A minibinder against a response regulator transcription factor

The target is a response regulator transcription factor from an Anaerolineae bacterium, or possibly one domain of it.

Target sequence: MTNSPVIRVMIVDDHPQVRRGLGVFLELWDDFLFVGEADNGEKAVALVEELQPHVILMDLVMPVMDGVTATRIIRHNYPNVQIVVLTSTIDIEVIQEALDAGAKTYMLKNVTIDTMAKTIRSAASD

Starting minibinder: MTEEERRRRVYEAAEAIDAEIRRLAKELLENEGKLSDEEEARRLRQLNDTANQFRQLTEVLKR

Nothing here was measured: every structure and every effect on binding is a computed prediction.

1. The starting minibinder is the first template, the best design so far against which a mutation is judged. The first mutation is N to I at position 52, in the binder's second helix, where the asparagine rests against target N110. Per the model, this probably leaves affinity about where it was. The isoleucine lies against the same residue, suggesting that the contact does not need an amide. Elsewhere, binder R6 and R63 form salt bridges with target D30 and D114, respectively, while binder R45 leaves target S88. The template is unchanged.

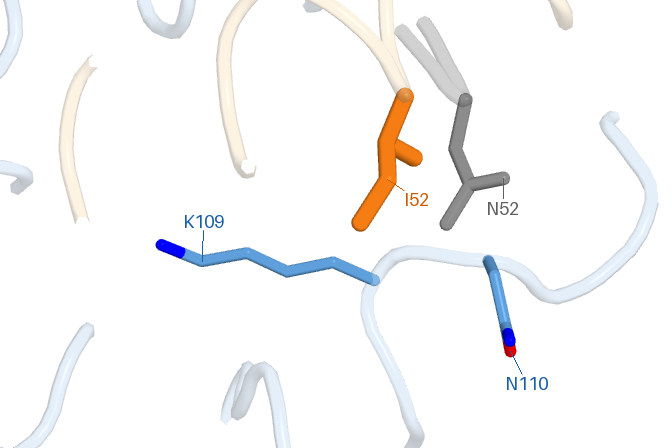
N to I at position 52 near target K109 and N110, with the old side chain in gray, the new one in orange and target residues in blue. The close-ups each come from a single predicted structure, whose polar contacts are dashed; the text follows the consensus of the predictions, so the two can differ.

2. The next design has M to K at position 1, the binder's N-terminus, where the methionine only grazes target E27. With this mutation applied, predicted binding is maintained. The lysine finds no lasting partner, although the salt bridge from binder R63 to target D114 appears again. A chain end is probably too mobile to hold a charge against the acidic residues nearby. The mutation is not kept.

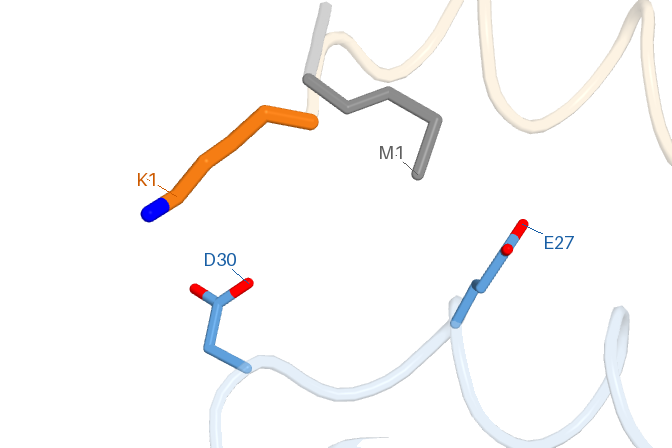
M to K at position 1, with target E27 and D30.

3. V to A at position 10 shortens a side chain in the binder's first helix that brushes target V24 and L28. On a first reading of the prediction, this seems to hurt binding. The model cannot place the design on the target with confidence, so its contacts are unknown. The valine may supply useful hydrophobic bulk despite its light touch, and it stays.

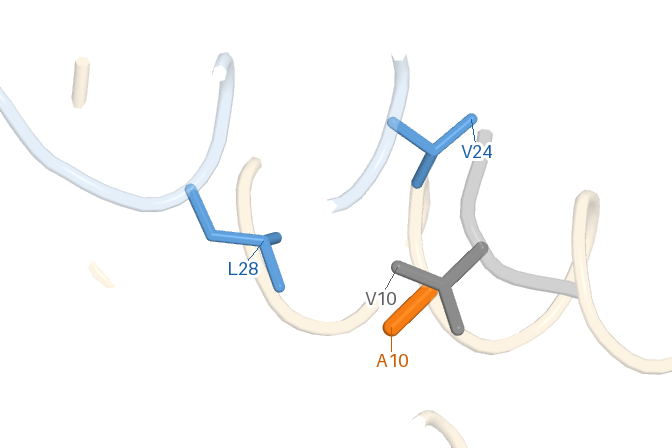
V to A at position 10, with target V24 and L28.

4. Also in the first helix, I to K at position 17 replaces a residue in marginal contact with target Q17 and G21. The change seems to hurt predicted binding. No reliable bound arrangement emerges. A long, charged side chain may be hard to accommodate so close to the target's helix, and the template stands.

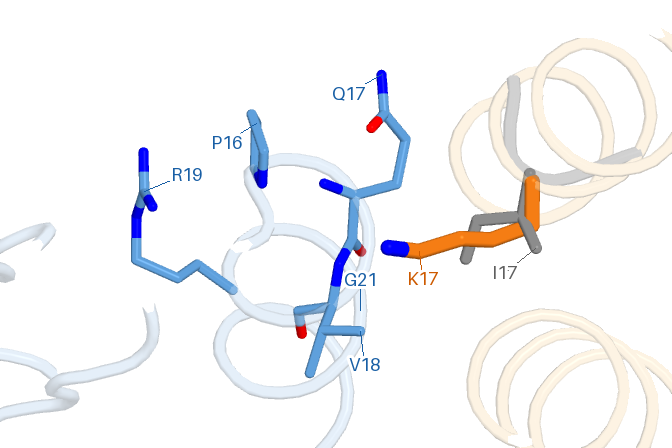
I to K at position 17, overlaid on the template's pose, with target Q17, V18 and G21 among the residues drawn.

5. V to D at position 10 puts a carboxylate in place of the binder valine that skims target V24 and L28. Built from the template, this variant is predicted to be the weaker binder. Its placement is uncertain, but a charge beside nonpolar side chains would plausibly lose water without gaining a partner. The mutation is discarded.

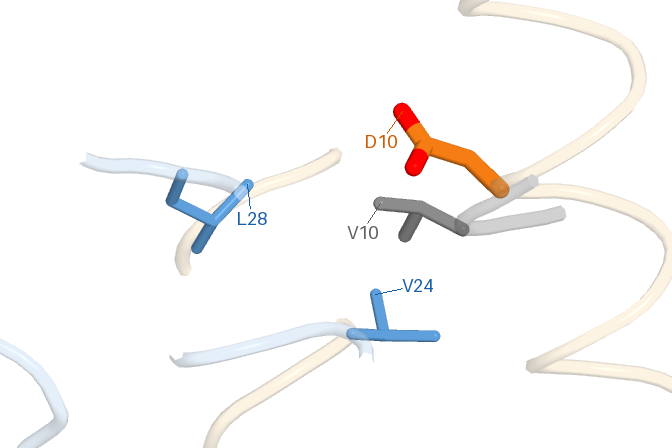
V to D at position 10, overlaid on the template's pose, with target V24 and L28.

6. In the binder's second helix, L to W at position 57 enlarges a residue that sits against target F25. According to the model, this probably lowers affinity. The design has no dependable docked structure. Tryptophan's fused rings may be too bulky for the space, and the leucine is retained.

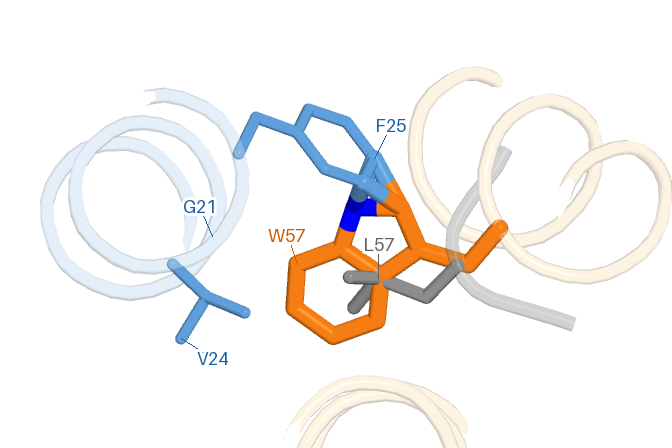
L to W at position 57, with target G21, V24 and F25.

7. R to E at position 55 reverses the charge of a second-helix residue that has no stable contact with the target. With the reversal in place, binding is expected to stay about the same. That would suit a position outside the interface, but the model is unsure how this design docks, so the result is doubtful evidence of tolerance. The template keeps its arginine.

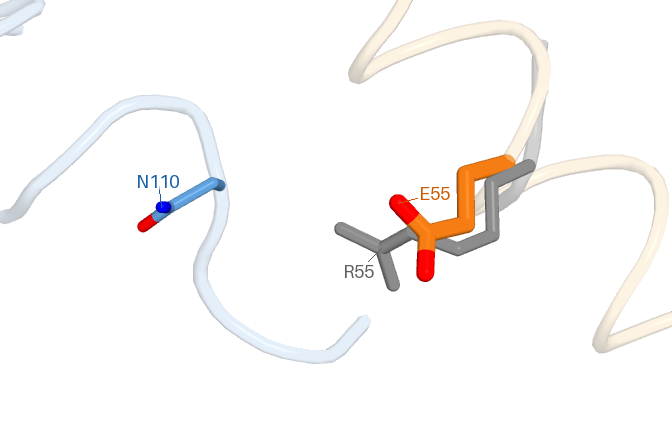
R to E at position 55, with target N110.

8. At the binder's C-terminus, R to Q at position 63 neutralizes a side chain that lightly touches target I113. The prediction reads as neutral for binding. The glutamine makes no persistent contact, which suggests that the arginine's touch contributes little in this template. The mutation is not adopted.

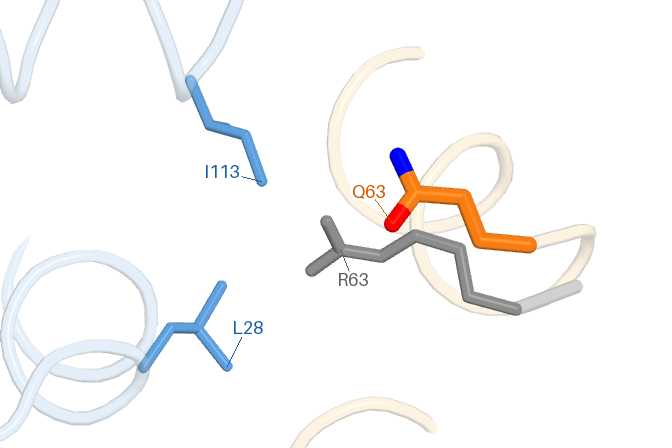
R to Q at position 63, with target L28 and I113.

9. L to Q at position 57 makes the binder residue lying against target F25 polar at a similar size. In the model, the change seems to hurt. The bound geometry is left unresolved, but an amide is probably a poor substitute for hydrocarbon against an aromatic ring. The template is unchanged.

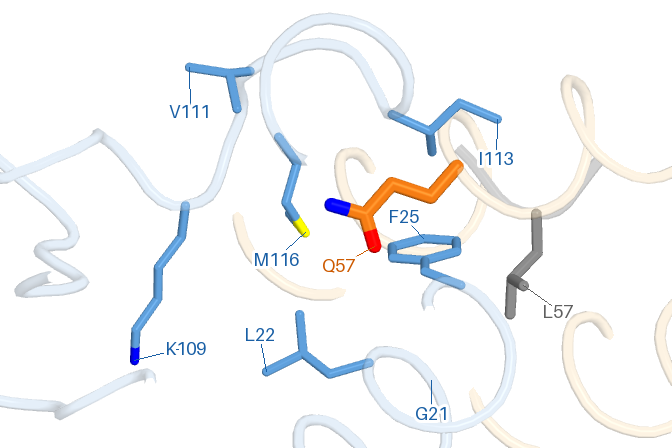
L to Q at position 57, overlaid on the template's pose, with target G21, L22, F25 and V111 among the residues drawn.

10. I to N at position 17 exchanges the branched binder residue that grazes target Q17 and G21 for a compact polar one. This variant is predicted to bind far more strongly than its template. The asparagine only brushes target Q17, while binder R6 and R63 gain salt bridges to target D30 and D114. Those bridges also appear in design 1 without benefit, so the contacts do not explain so large a gain. Given the result with lysine, a smaller side chain may simply let the helices settle together. This design becomes the template.

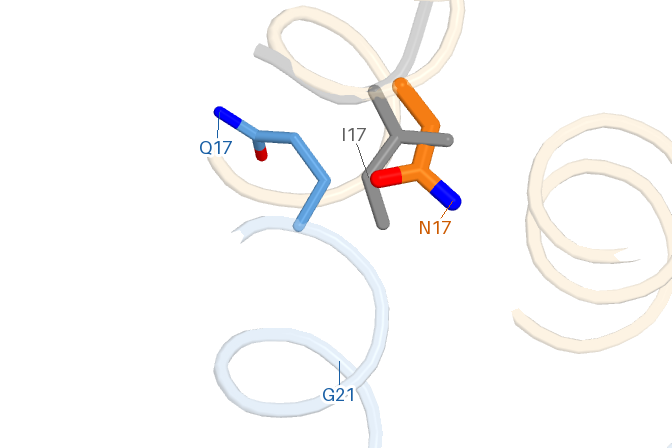
I to N at position 17, with target Q17 and G21.

11. R to I at position 45, in the binder's second helix, removes an arginine that now lies against target V61 and S88. Per the model, affinity probably falls. The isoleucine loses V61 and scarcely reaches S88. Arginine's length seems to matter in reaching these loop residues, and a more hydrophobic side chain does not compensate. The arginine stays.

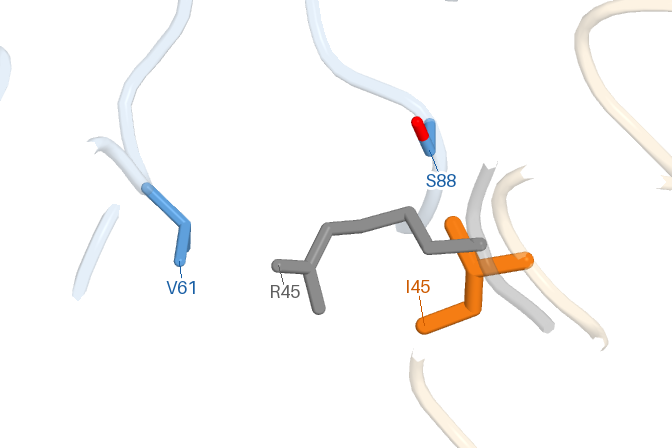
R to I at position 45, with target V61 and S88.

12. L to F at position 57 substitutes an aromatic ring for the binder leucine that contacts target F25. With this mutation applied, predicted binding is enhanced. The phenylalanine spreads across target G21, V24 and F25, although binder V10 loses its packing against V24. Glycine's lack of a side chain probably leaves a hollow that a flat ring fills better than leucine, with tryptophan too large and glutamine too polar. The new template carries N17 and F57.

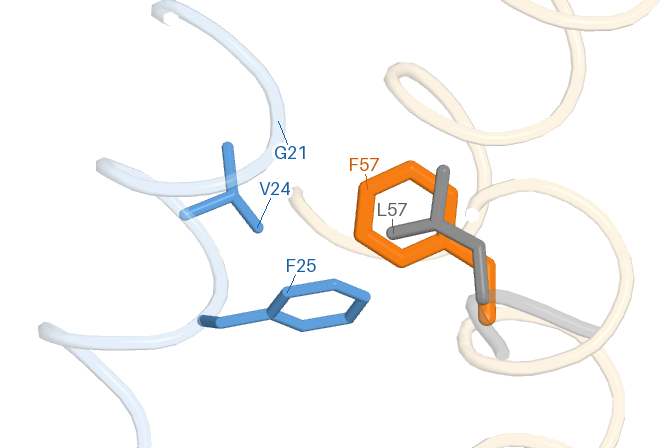
L to F at position 57, with target G21, V24 and F25.

13. N to A at position 17 removes a binder amide that, in the current template, forms a hydrogen bond with target Q17. Judging by the prediction, this seems to help binding. The alanine makes only a faint contact with Q17, so the hydrogen bond is evidently dispensable. Small size is the likeliest thread connecting the results at this position, and alanine's preference for helices may add to it. The template now carries A17 and F57.

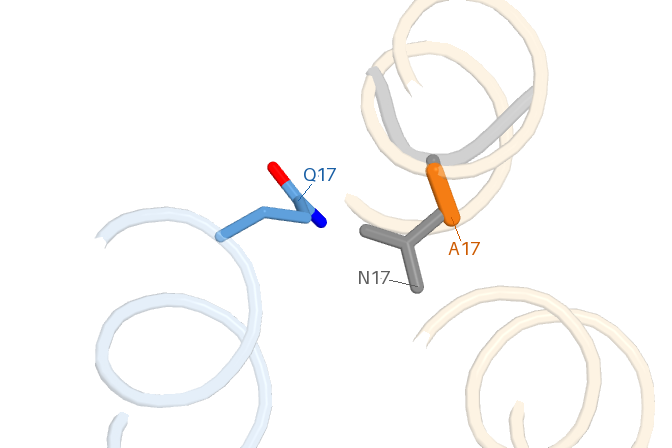
N to A at position 17, with target Q17.

14. E to L at position 20, in the binder's first helix, replaces a glutamate that hydrogen-bonds to target H15 and rests against both H15 and Q17. The change seems to hurt predicted binding severely. The leucine keeps only the contact with Q17, and the salt bridge between binder R42 and target D14 disappears too. The carboxylate probably anchors a polar network that a hydrocarbon cannot sustain. The mutation is rejected.

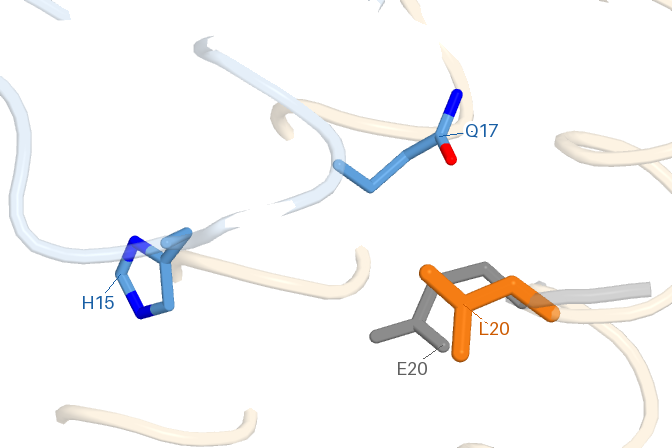
E to L at position 20, with target H15 and Q17.

15. R to K at position 6 alters a first-helix residue that hydrogen-bonds to the backbone of target E27, lies against L28 and forms a salt bridge with D30. Relative to the template, this variant is predicted to be neither stronger nor weaker. The lysine preserves the packing and the salt bridge and shifts the hydrogen bond to the backbone of L28, while binder V10 settles against L28. Either long, positive side chain appears to serve. The template keeps R6.

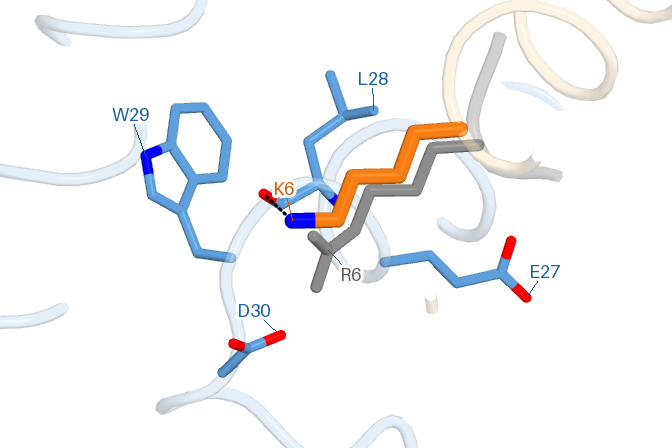
R to K at position 6, with target E27, L28, W29 and D30.

16. T to D at position 50 charges a residue in the binder's second helix that is just within reach of target H15 and Q17. According to the model, this probably lowers affinity sharply. No trustworthy complex is obtained, so the cause is uncertain. The aspartate may be partly buried, or repelled by the binder's own E20 and D49. The threonine is retained.

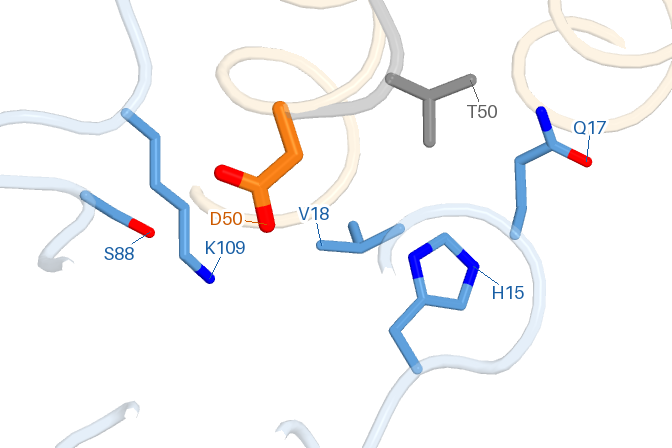
T to D at position 50, overlaid on the template's pose, with target H15, Q17, V18, S88 and K109.

17. V to T at position 10 swaps a methyl for a hydroxyl on the binder residue that lightly touches target V24 and L28. With this swap made, binding is expected to be reduced. The threonine grazes only L28, and binder R63 slips away from target I113. Since the shape is nearly unchanged, the added polarity is the likely cause. The template stands.

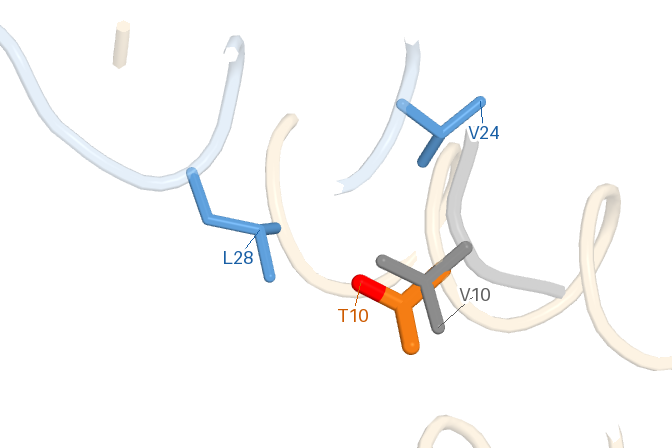
V to T at position 10, with target V24 and L28.

18. V to A at position 10 is now applied to the template carrying A17 and F57, where the valine still brushes target V24 and L28. The prediction indicates that this hurts binding. The alanine has no lasting contact with the target. Binder F57 gains contact with target L28, and binder R6 moves its backbone hydrogen bond from target E27 to L28, but these adjustments apparently do not replace the lost nonpolar bulk. The valine is kept.

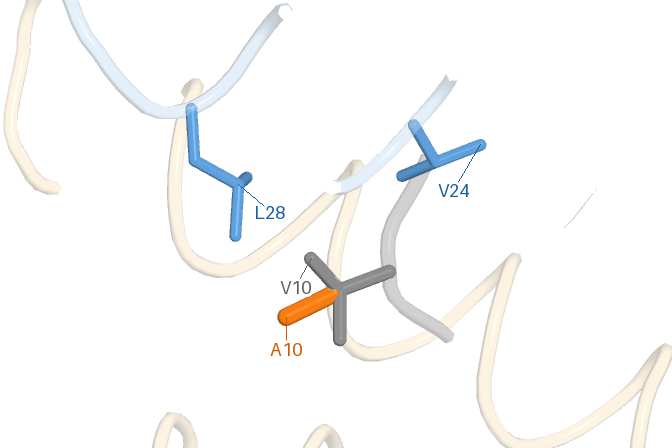
V to A at position 10 in the template carrying A17 and F57, with target V24 and L28.

The best design overall is design 13, which differs from the start by I to A at position 17 and L to F at position 57. It is predicted to bind far better than the starting minibinder, and its interface is modelled with confidence.

Final minibinder: MTEEERRRRVYEAAEAADAEIRRLAKELLENEGKLSDEEEARRLRQLNDTANQFRQFTEVLKR

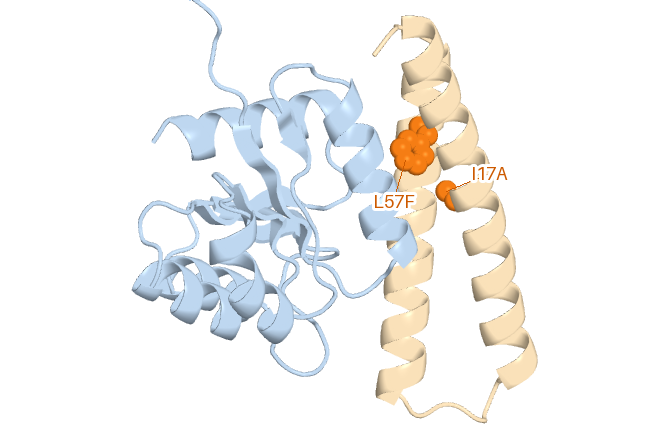
The final complex, with the target in pale blue, the binder in pale orange and the side chains that differ from the start as orange spheres.

The predictions favor a binder that fits closely along the target helix running through Q17, G21, V24, F25 and L28. Binder position 57 does best with phenylalanine, which covers target G21 and V24 in the final model, and poorly with tryptophan or glutamine. Position 17 favors a small side chain, with alanine ahead of asparagine and both preferable to isoleucine or lysine. Position 10 favors the nonpolar bulk of valine over smaller, polar or charged replacements.

Around this core, the predictions favor glutamate at binder position 20 to engage target H15, the reach of arginine at 45 toward target V61, and either arginine or lysine at 6 beside target D30. The final model also pairs binder R9 with target E27, binder R42 with target D14, and binder D49 with target S88 and K109, while binder Q53 and Q56 hydrogen-bond to the target's backbone, though none of these positions is tested by mutation. The substitutions at 1, 52, 63 and, less certainly, 55 make little predicted difference. The mutations most to be avoided are leucine at 20 and aspartate at 50. As positions 10, 17 and 50 show, a residue that hardly touches this target can still weigh heavily on predicted binding.